Mutating a minibinder against S-adenosylmethionine decarboxylase

The starting design was a 71-residue, three-helix minibinder lying across the beta sheet of a bacterial S-adenosylmethionine decarboxylase proenzyme. Every structure and binding effect described here was computed, and none was measured.

Target sequence: MSIGIHVLGELYGIDRQTLSYVENIEPRIWKVVQECHLNVLTSAFHQFQPVGVTGFFLLAESHLSLHTWPEKSCLALDVFSCGSAEQAVRAFDAIVRELAPTEVDRRILDRGRLWTSRAVSSSAPYRVVGEACGRS

Starting binder: GKSQVEKIEDFVEDNYDDLMELIREYRDDPIELLLRARDWLEENADPGDGFGEPKNLSIFQSDVLMLWAAN

Here is the predicted structure of the unmutated complex.
């Protein structure tokens, strides 16, 4: 039985310039991803005009996404893992330390309902071939 | 009552066919998929549910990304 853990929250009081441009935030997130030894399968960032960023990382057993609202000095952060809850919490908290917000609203949620009711496979939120989806 | 996460999961389930159409259309561009899903949410969700607020949007887009990865 797989348990997916969703660590999500809003980070407030982050420097507006950091939140405004991909070139300012992407390197900061990559630093954390590498320090946490997360295995990145793919990533992409999108620059909104005039400011704002959406980004994501697809990881071996999880994903990480972020959305910025520079005008509110706010970043919405989402780390989901079907593998290691501890890894997801560590990654979230490491991003918090890197970005140094003045306030964090963090929630940790058990997830799995959508996956179990609609998924083609019964086990993972990623594209899977049977039961071999990275459980070891 | 239902938590906000449960309401979002129900909303995704209720709109599964429309969301799968978006996923198929943007199969090779998951960032564009997430942007279009955001637009789709704004057009199709009741504003009173608050799904467009930052953390709720993140939950919704996480569900879309999970569906994208599974298919």
């Amino acid at each position: 039985m797989s348990i997916g853990i969703h660590v999500l929250g809003e980070l407030y009081g982050i420097d507006r310039q950091t939140l405004s441009y991909v070139e300012n935030i992407e390197p900061r997130i990559w630093k954390v991803v590498q320090e946490c030894h997360l295995n990145v399968l793919t990533s992409a960032f999108h620059q909104f005009q005039p400011v704002g960023v959406t980004g994501f990382f697809l990881l071996a057993e999880s994903h990480l996404s972020l959305h910025t609202w520079p005008e509110k000095s706010c970043l919405a952060l989402d780390v989901f893992s079907c593998g290691s809850a501890e890894q997801a919490v560590r990654a979230f908290d490491a991003i918090v330390r890197e970005l140094a917000p003045t306030e964090v609203d963090r929630r940790i949620l058990d997830r799995g309902r959508l996956w179990t009711s609609r998924a083609v496979s019964s086990s993972a939120p990623y594209r899977v071939v049977g039961e071999a989806c990275g459980r070891s | 009552g239902k938590s906000q996460v449960e309401k979002i999961e129900d909303f995704v389930e209720d709109n599964y066919d429309d969301l799968m159409e978006l996923i198929r259309e943007y199969r090779d561009d998951p960032i564009e998929l997430l942007l279009r899903a955001r637009d789709w949410l704004e057009e199709n969700a009741d504003p009173g549910d608050g799904f467009g607020e930052p953390k709720n949007l993140s939950i919704f887009q996480s569900d879309v990304l999970m569906l994208w990865a599974a298919n």

Binder helix 3 covered much of the sheet, with Ile59, Leu65 and Met66 against target Leu8, Phe56 and Phe80. Helix 2 set Ile31 and Leu35 around target His46, while helix 1 ran alongside the target's arginine-rich stretch from Arg111 to Arg118. Each design was built from and compared with the best one so far, called the reference. Mutated residues are always the binder's, and the partners they touch are the target's.

E6R+A69S left predicted affinity about the same. In helix 1, Glu6 had no steady partner, and Arg6 sat near the like charge of target Arg113. Position 69 only grazed the target as either alanine or serine. Binder Glu13 gained a hydrogen bond to target Ser117, but the starting design remained the reference.

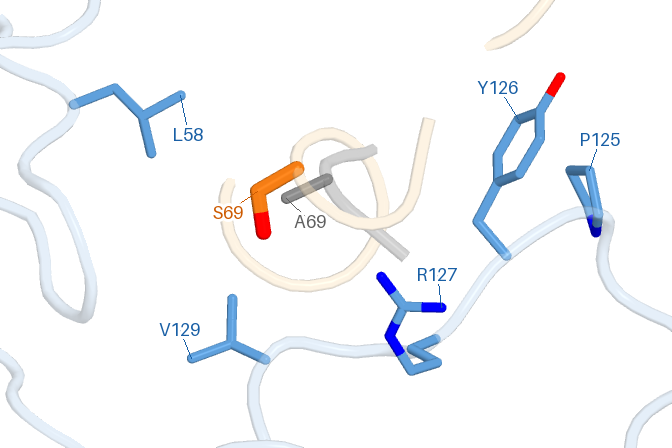
A69S near target Leu58, Tyr126 and Arg127, with the old side chain gray, the new one orange and target residues blue. Dashes in these pictures mark polar contacts in a single prediction; the text counts only contacts that most of the models share.

Y16F+K55M+M66H was expected to help and became the reference. In helix 3, Lys55 had formed a salt bridge with target Asp105 but also sat near Arg107. Met55 lay against Gly9, Glu10 and Arg107, plausibly replacing repulsion with packing. His66 kept the contact with target Phe80 and added Ile3 and Trp115, while Phe16 leaned on Arg118 as tyrosine had. The gain cannot be assigned to any one mutation.

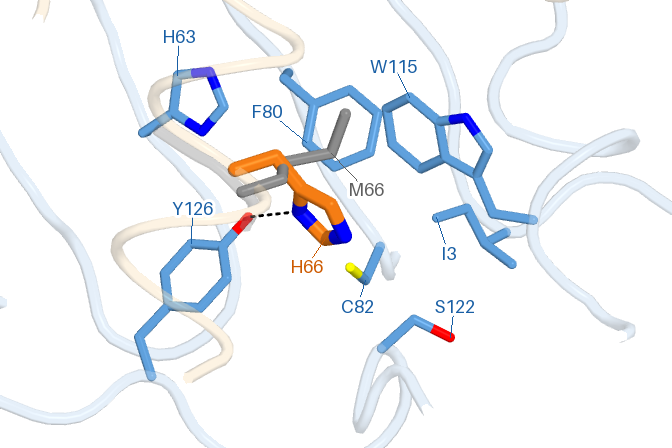
M66H among target Ile3, Phe80 and Trp115.

The predicted effect of I31E+H66E+A70R was neutral, so the reference stood. Glu31 gave up part of isoleucine's broad footprint for a hydrogen bond to target His46. Glu66 hydrogen-bonded to His63 and Tyr126, and Arg70 reached the target backbone at Ser121, Ser122 and Ala124. These bonds may only have repaid the lost packing and the cost of stripping water from charged groups.

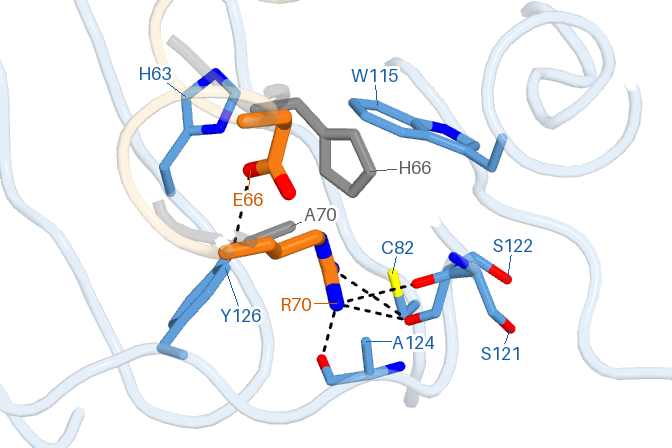
H66E and A70R with target His63, Ser122 and Tyr126.

With E9F+F16W+P54H, predicted affinity fell. Phe9 rested on target Leu114, Trp115 and Arg118 but gave up the salt bridge to Arg111, and Trp16 lost phenylalanine's hold on Arg118. His54 stayed by Trp69 and hydrogen-bonded to Glu10. The binder also shifted, suggesting that the larger rings did not fit the original arrangement.

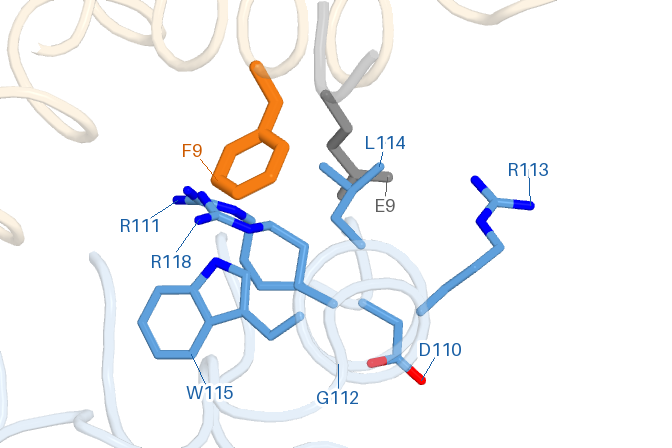
E9F beside target Arg111, Leu114, Trp115 and Arg118.

L34K+L57I made no real difference to predicted affinity and was not kept. Leu34 in helix 2 had no steady partner, whereas Lys34 hydrogen-bonded to target Thr54 and the backbone of Gly55 and Leu66. Ile57 lost leucine's contact with Trp69, and binder Met55 came off target Glu10, so gains and losses may have cancelled.

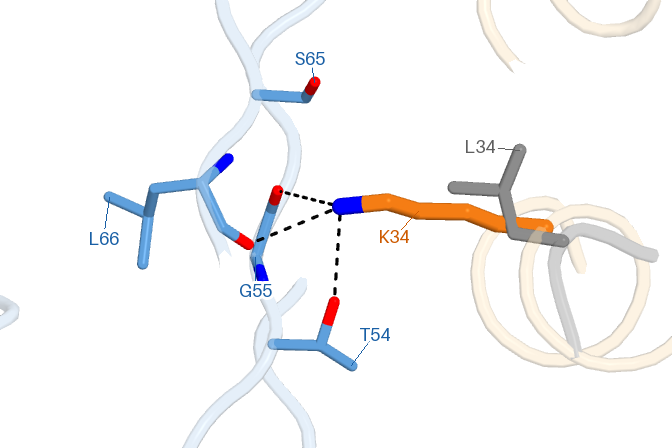
L34K near target Thr54, Gly55 and Leu66.

M55E+H66M+A70S was expected to hurt. Glu55 replaced methionine's packing with a negative charge beside target Glu10, a likely penalty. Met66 kept Phe80 and Trp115 but no longer reached Ile3, and Ser70 found no lasting partner.

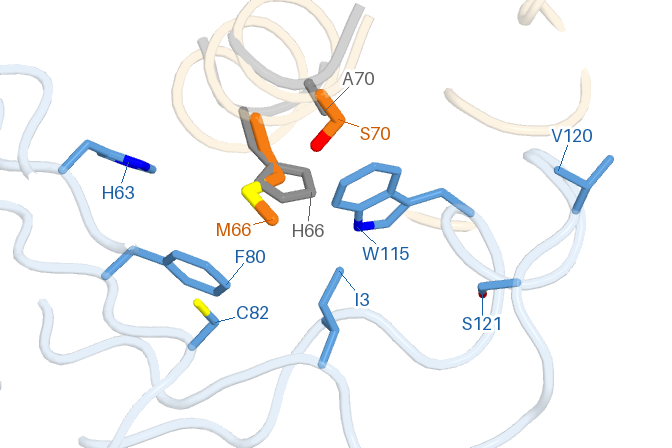
H66M and A70S with target Ile3, Phe80 and Trp115.

For V5L+D10L+L67F, predicted affinity rose sharply, making this the reference. Leu5 lay on target Leu109 and Arg111 as valine had, and Leu10 settled against Leu114, which aspartate had only brushed. In helix 3, Phe67 kept Trp115 and added Ala119. Larger nonpolar side chains may have filled the space around the target helix better, and binder Glu9 also gained a hydrogen bond to the backbone of target Arg113.

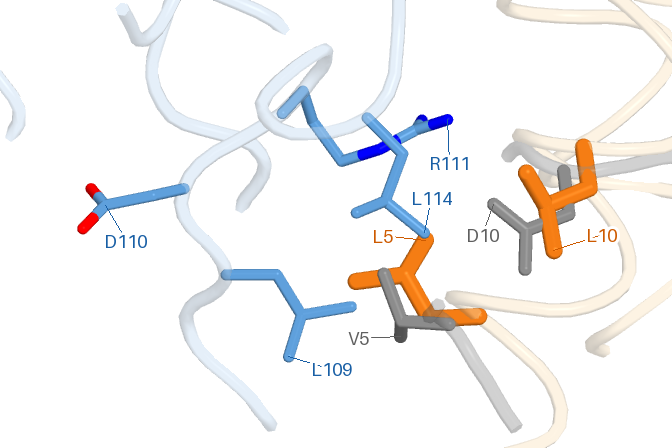
V5L and D10L alongside target Leu109, Arg111 and Leu114.

L5V+F67L had a strongly negative predicted effect. Val5 still touched target Leu109 and Arg111, but Leu67 held neither Trp115 nor Ala119. Because Leu10 stayed in place, this reversal pointed to Leu5, Phe67 or both as the main source of the preceding gain.

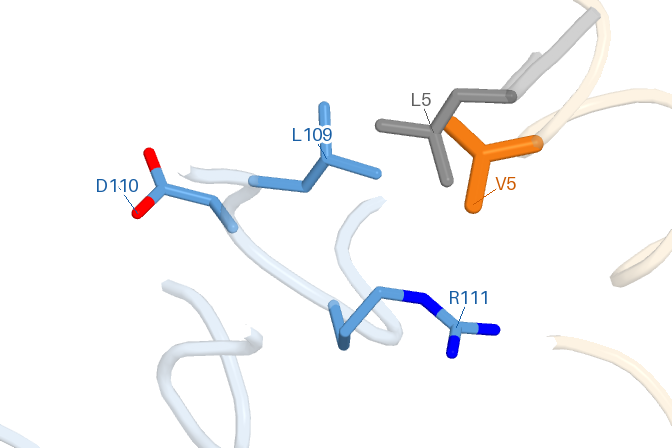
L5V next to target Leu109, Asp110 and Arg111.

P30V+P54M+L65V lowered predicted affinity steeply. Both valines kept their predecessors' partners, target Phe56 for position 30 and Phe56 and His63 for position 65. Met54 spread beyond Trp69 to Glu10, Tyr12, Cys74 and Ala76, yet the binder moved and helix 1 lost contacts. The prolines, near the starts of their helices, may have mattered more for shape than for contact area.

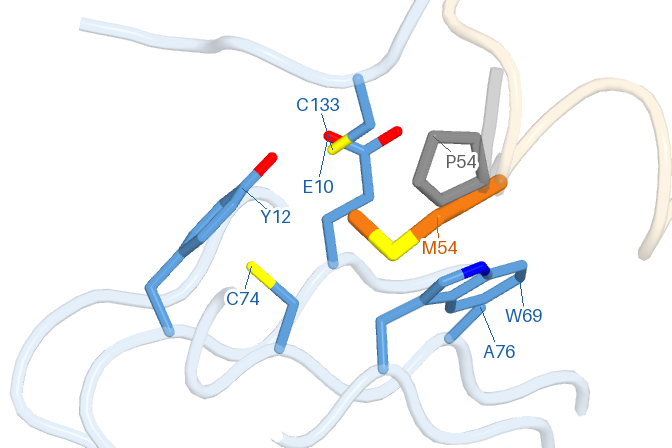
P54M among target Glu10, Tyr12, Trp69 and Cys74.

The predicted effect of L10D+Q61L was positive, and this design became the reference. The restored Asp10 traded packing on target Leu114 for a salt bridge with Arg113, which binder Glu9 now paired with too. Leu61 stayed against His67 without glutamine's hydrogen bond. Better charge matching, easier burial of a nonpolar side chain or both could account for the gain.

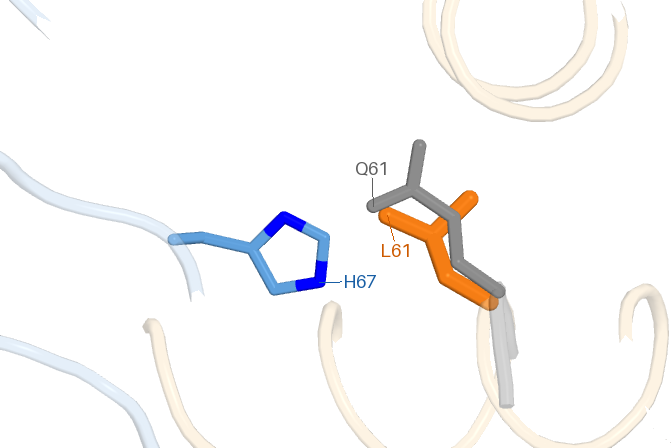
Q61L against target His67.

E6N+L61F+L65F was expected to hurt badly. Asn6 made a backbone hydrogen bond to target Arg113, Phe61 remained on His67, and Phe65 added Leu58 to leucine's partners. Those contacts do not explain the loss. Helix 2 lost its contacts with target Thr54, however, so the rings may have been too bulky for the sheet.

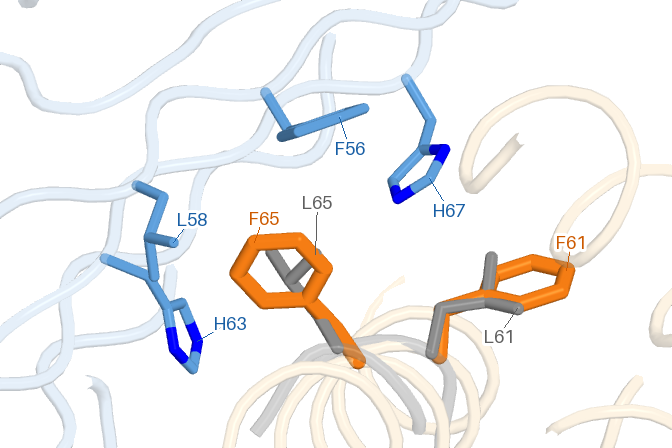
L65F and L61F with target Phe56, Leu58, His63 and His67.

With E9T+S62Y+A70L, predicted affinity fell far below the reference. The binder could not be placed reliably, leaving its new contacts unknown. Glu9 had paired with target Arg111 and Arg113, Ser62 had hydrogen-bonded to His6 and Asp78, and Ala70 had hardly reached Tyr126. Lost salt bridges and crowding by tyrosine are both plausible causes.

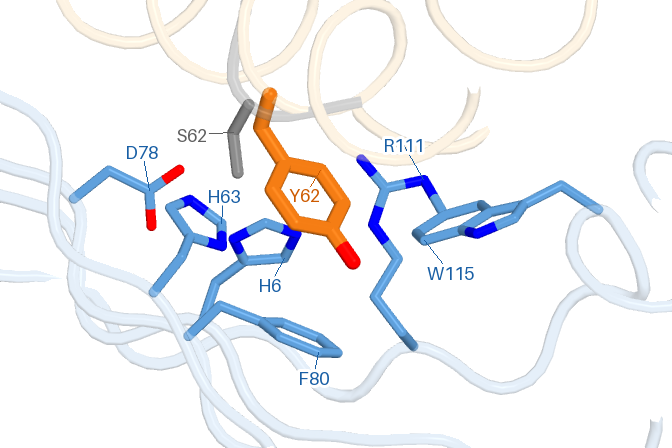
S62Y with target His6, His63, Asp78 and Phe80.

I31M+D63E+H66F had a negative predicted effect. Met31 touched the same residues as isoleucine, and Glu63 preserved the salt bridge to target Arg111. Phe66 lay on His63 and Phe80 but lost Trp115 and the hydrogen bond to Tyr126, hinting that histidine's polar ring was useful there.

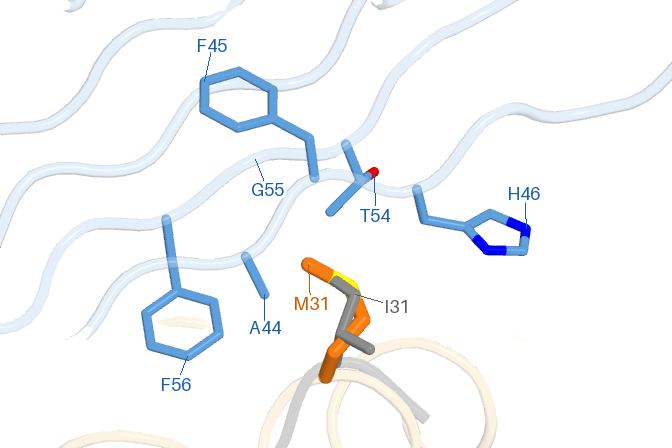
I31M over target Ala44, His46, Thr54 and Phe56.

D28E+S58R reduced predicted affinity. Loop position 28 had no steady partner either way. Ser58 had only skimmed the sheet, while Arg58 made a salt bridge with target Asp78 and a hydrogen bond to Ser65. Fitting it in may have cost more than those bonds returned, since binder Phe16 lost target Val120 and binder Arg38 lost target Thr54.

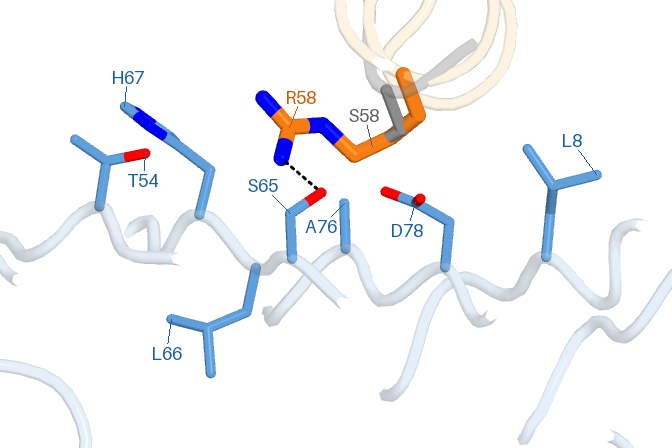
S58R near target Ser65, Ala76 and Asp78.

L5F+I59L was expected neither to help nor to hurt, and the reference was unchanged. Phe5 kept target Leu109 while exchanging Arg111 for Arg107, and Leu59 touched Leu109 as well as Leu8. This patch seemed to tolerate some variation in hydrophobic shape.

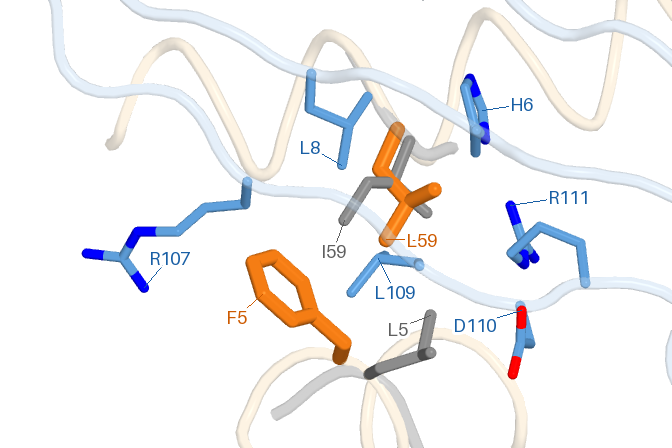
I59L and L5F beside target Leu8, Arg107 and Leu109.

For L34K+L35Y+R38K, all in helix 2, the predicted effect was strongly negative. Lys34 made the same hydrogen bonds as in the earlier neutral design, which casts suspicion on its companions. Tyr35 stayed on target His46 and Phe48, while Lys38 dropped arginine's bond to Thr54 and moved against His67, possibly displacing binder Leu61, which lost that contact.

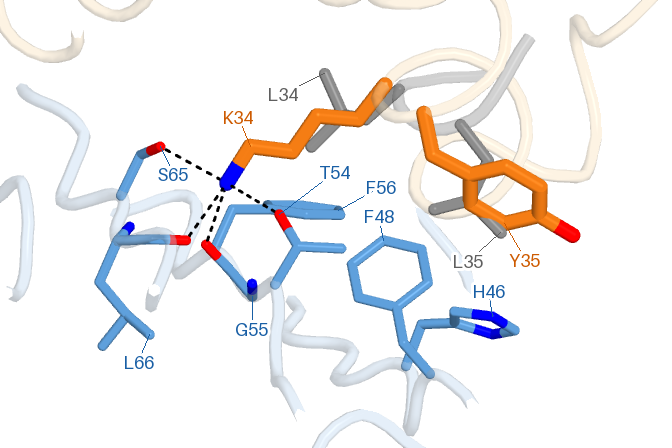
L34K and L35Y with target His46, Phe48 and Thr54.

L5V+L35K+D63W brought a large fall in predicted affinity. Val5 no longer reached target Arg111, and Trp63 gave up the salt bridge to that same arginine to lie on Leu114 and Trp115. Lys35 kept leucine's partners but put a charge against His46 and Phe48, probably a poor setting for it.

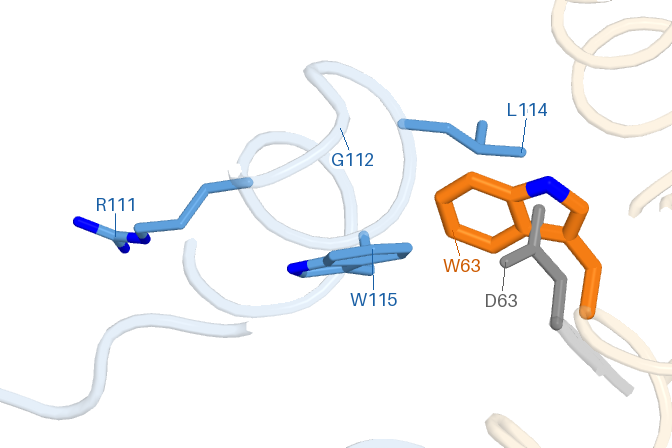
D63W near target Arg111, Leu114 and Trp115.

L5W+F16Q+I31S was expected to hurt greatly. Trp5 retained target Leu109 and Arg111, but Gln16 let go of Arg118 and Val120. Ser31 touched only Ala44, where isoleucine had also covered Phe45, His46, Thr54 and Phe56. Lost hydrophobic packing on both helices is a likely explanation.

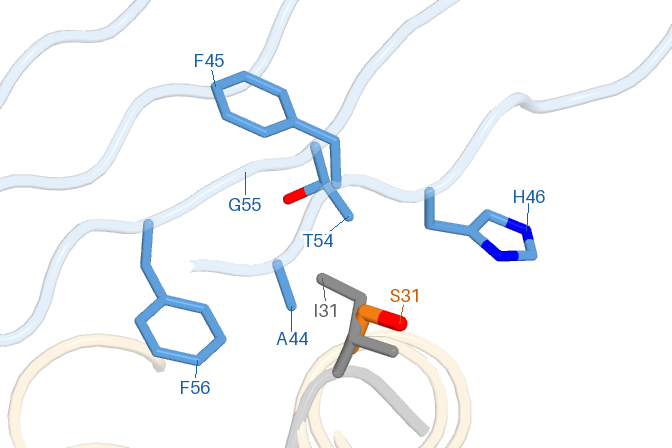
I31S over target Ala44, Phe45, His46 and Phe56.

The best design overall was the reference established by L10D+Q61L. It differed from the start by V5L+Y16F+K55M+Q61L+M66H+L67F, and had far higher predicted affinity and a confidently modelled interface.

Final binder: GKSQLEKIEDFVEDNFDDLMELIREYRDDPIELLLRARDWLEENADPGDGFGEPMNLSIFLSDVLHFWAAN

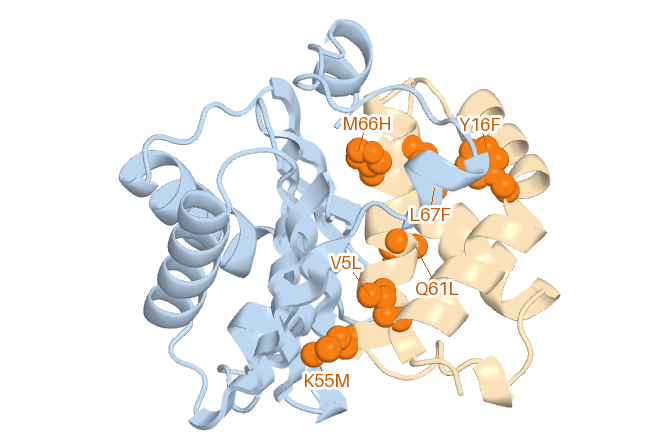
The final complex, with the target pale blue, the binder pale orange and side chains changed from the start as orange spheres.

Against this target, the predictions favored moderately sized nonpolar side chains over the sheet, namely binder Ile31, Leu35, Met55, Ile59, Leu61 and Leu65. Position 55 sat among target charges of both signs and did better in designs where it was uncharged. Toward the target's helix and the strand before it, they favored binder Phe16, Phe67 and leucine or phenylalanine at 5, with acids at 9, 10, 13, 17 and 63 facing the arginines. Polar groups suited binder position 62, as a small serine, and position 66, as histidine, with glutamate tolerated in one combination.

Since mutations came in groups, the warnings are inferences. The predictions disfavored designs that replaced binder Pro54, resized Leu65, put bulk at 58 or 62, removed the acid at 9 or 63, or stripped packing from 16 and 31. New contacts often brought no predicted gain when existing ones were lost elsewhere.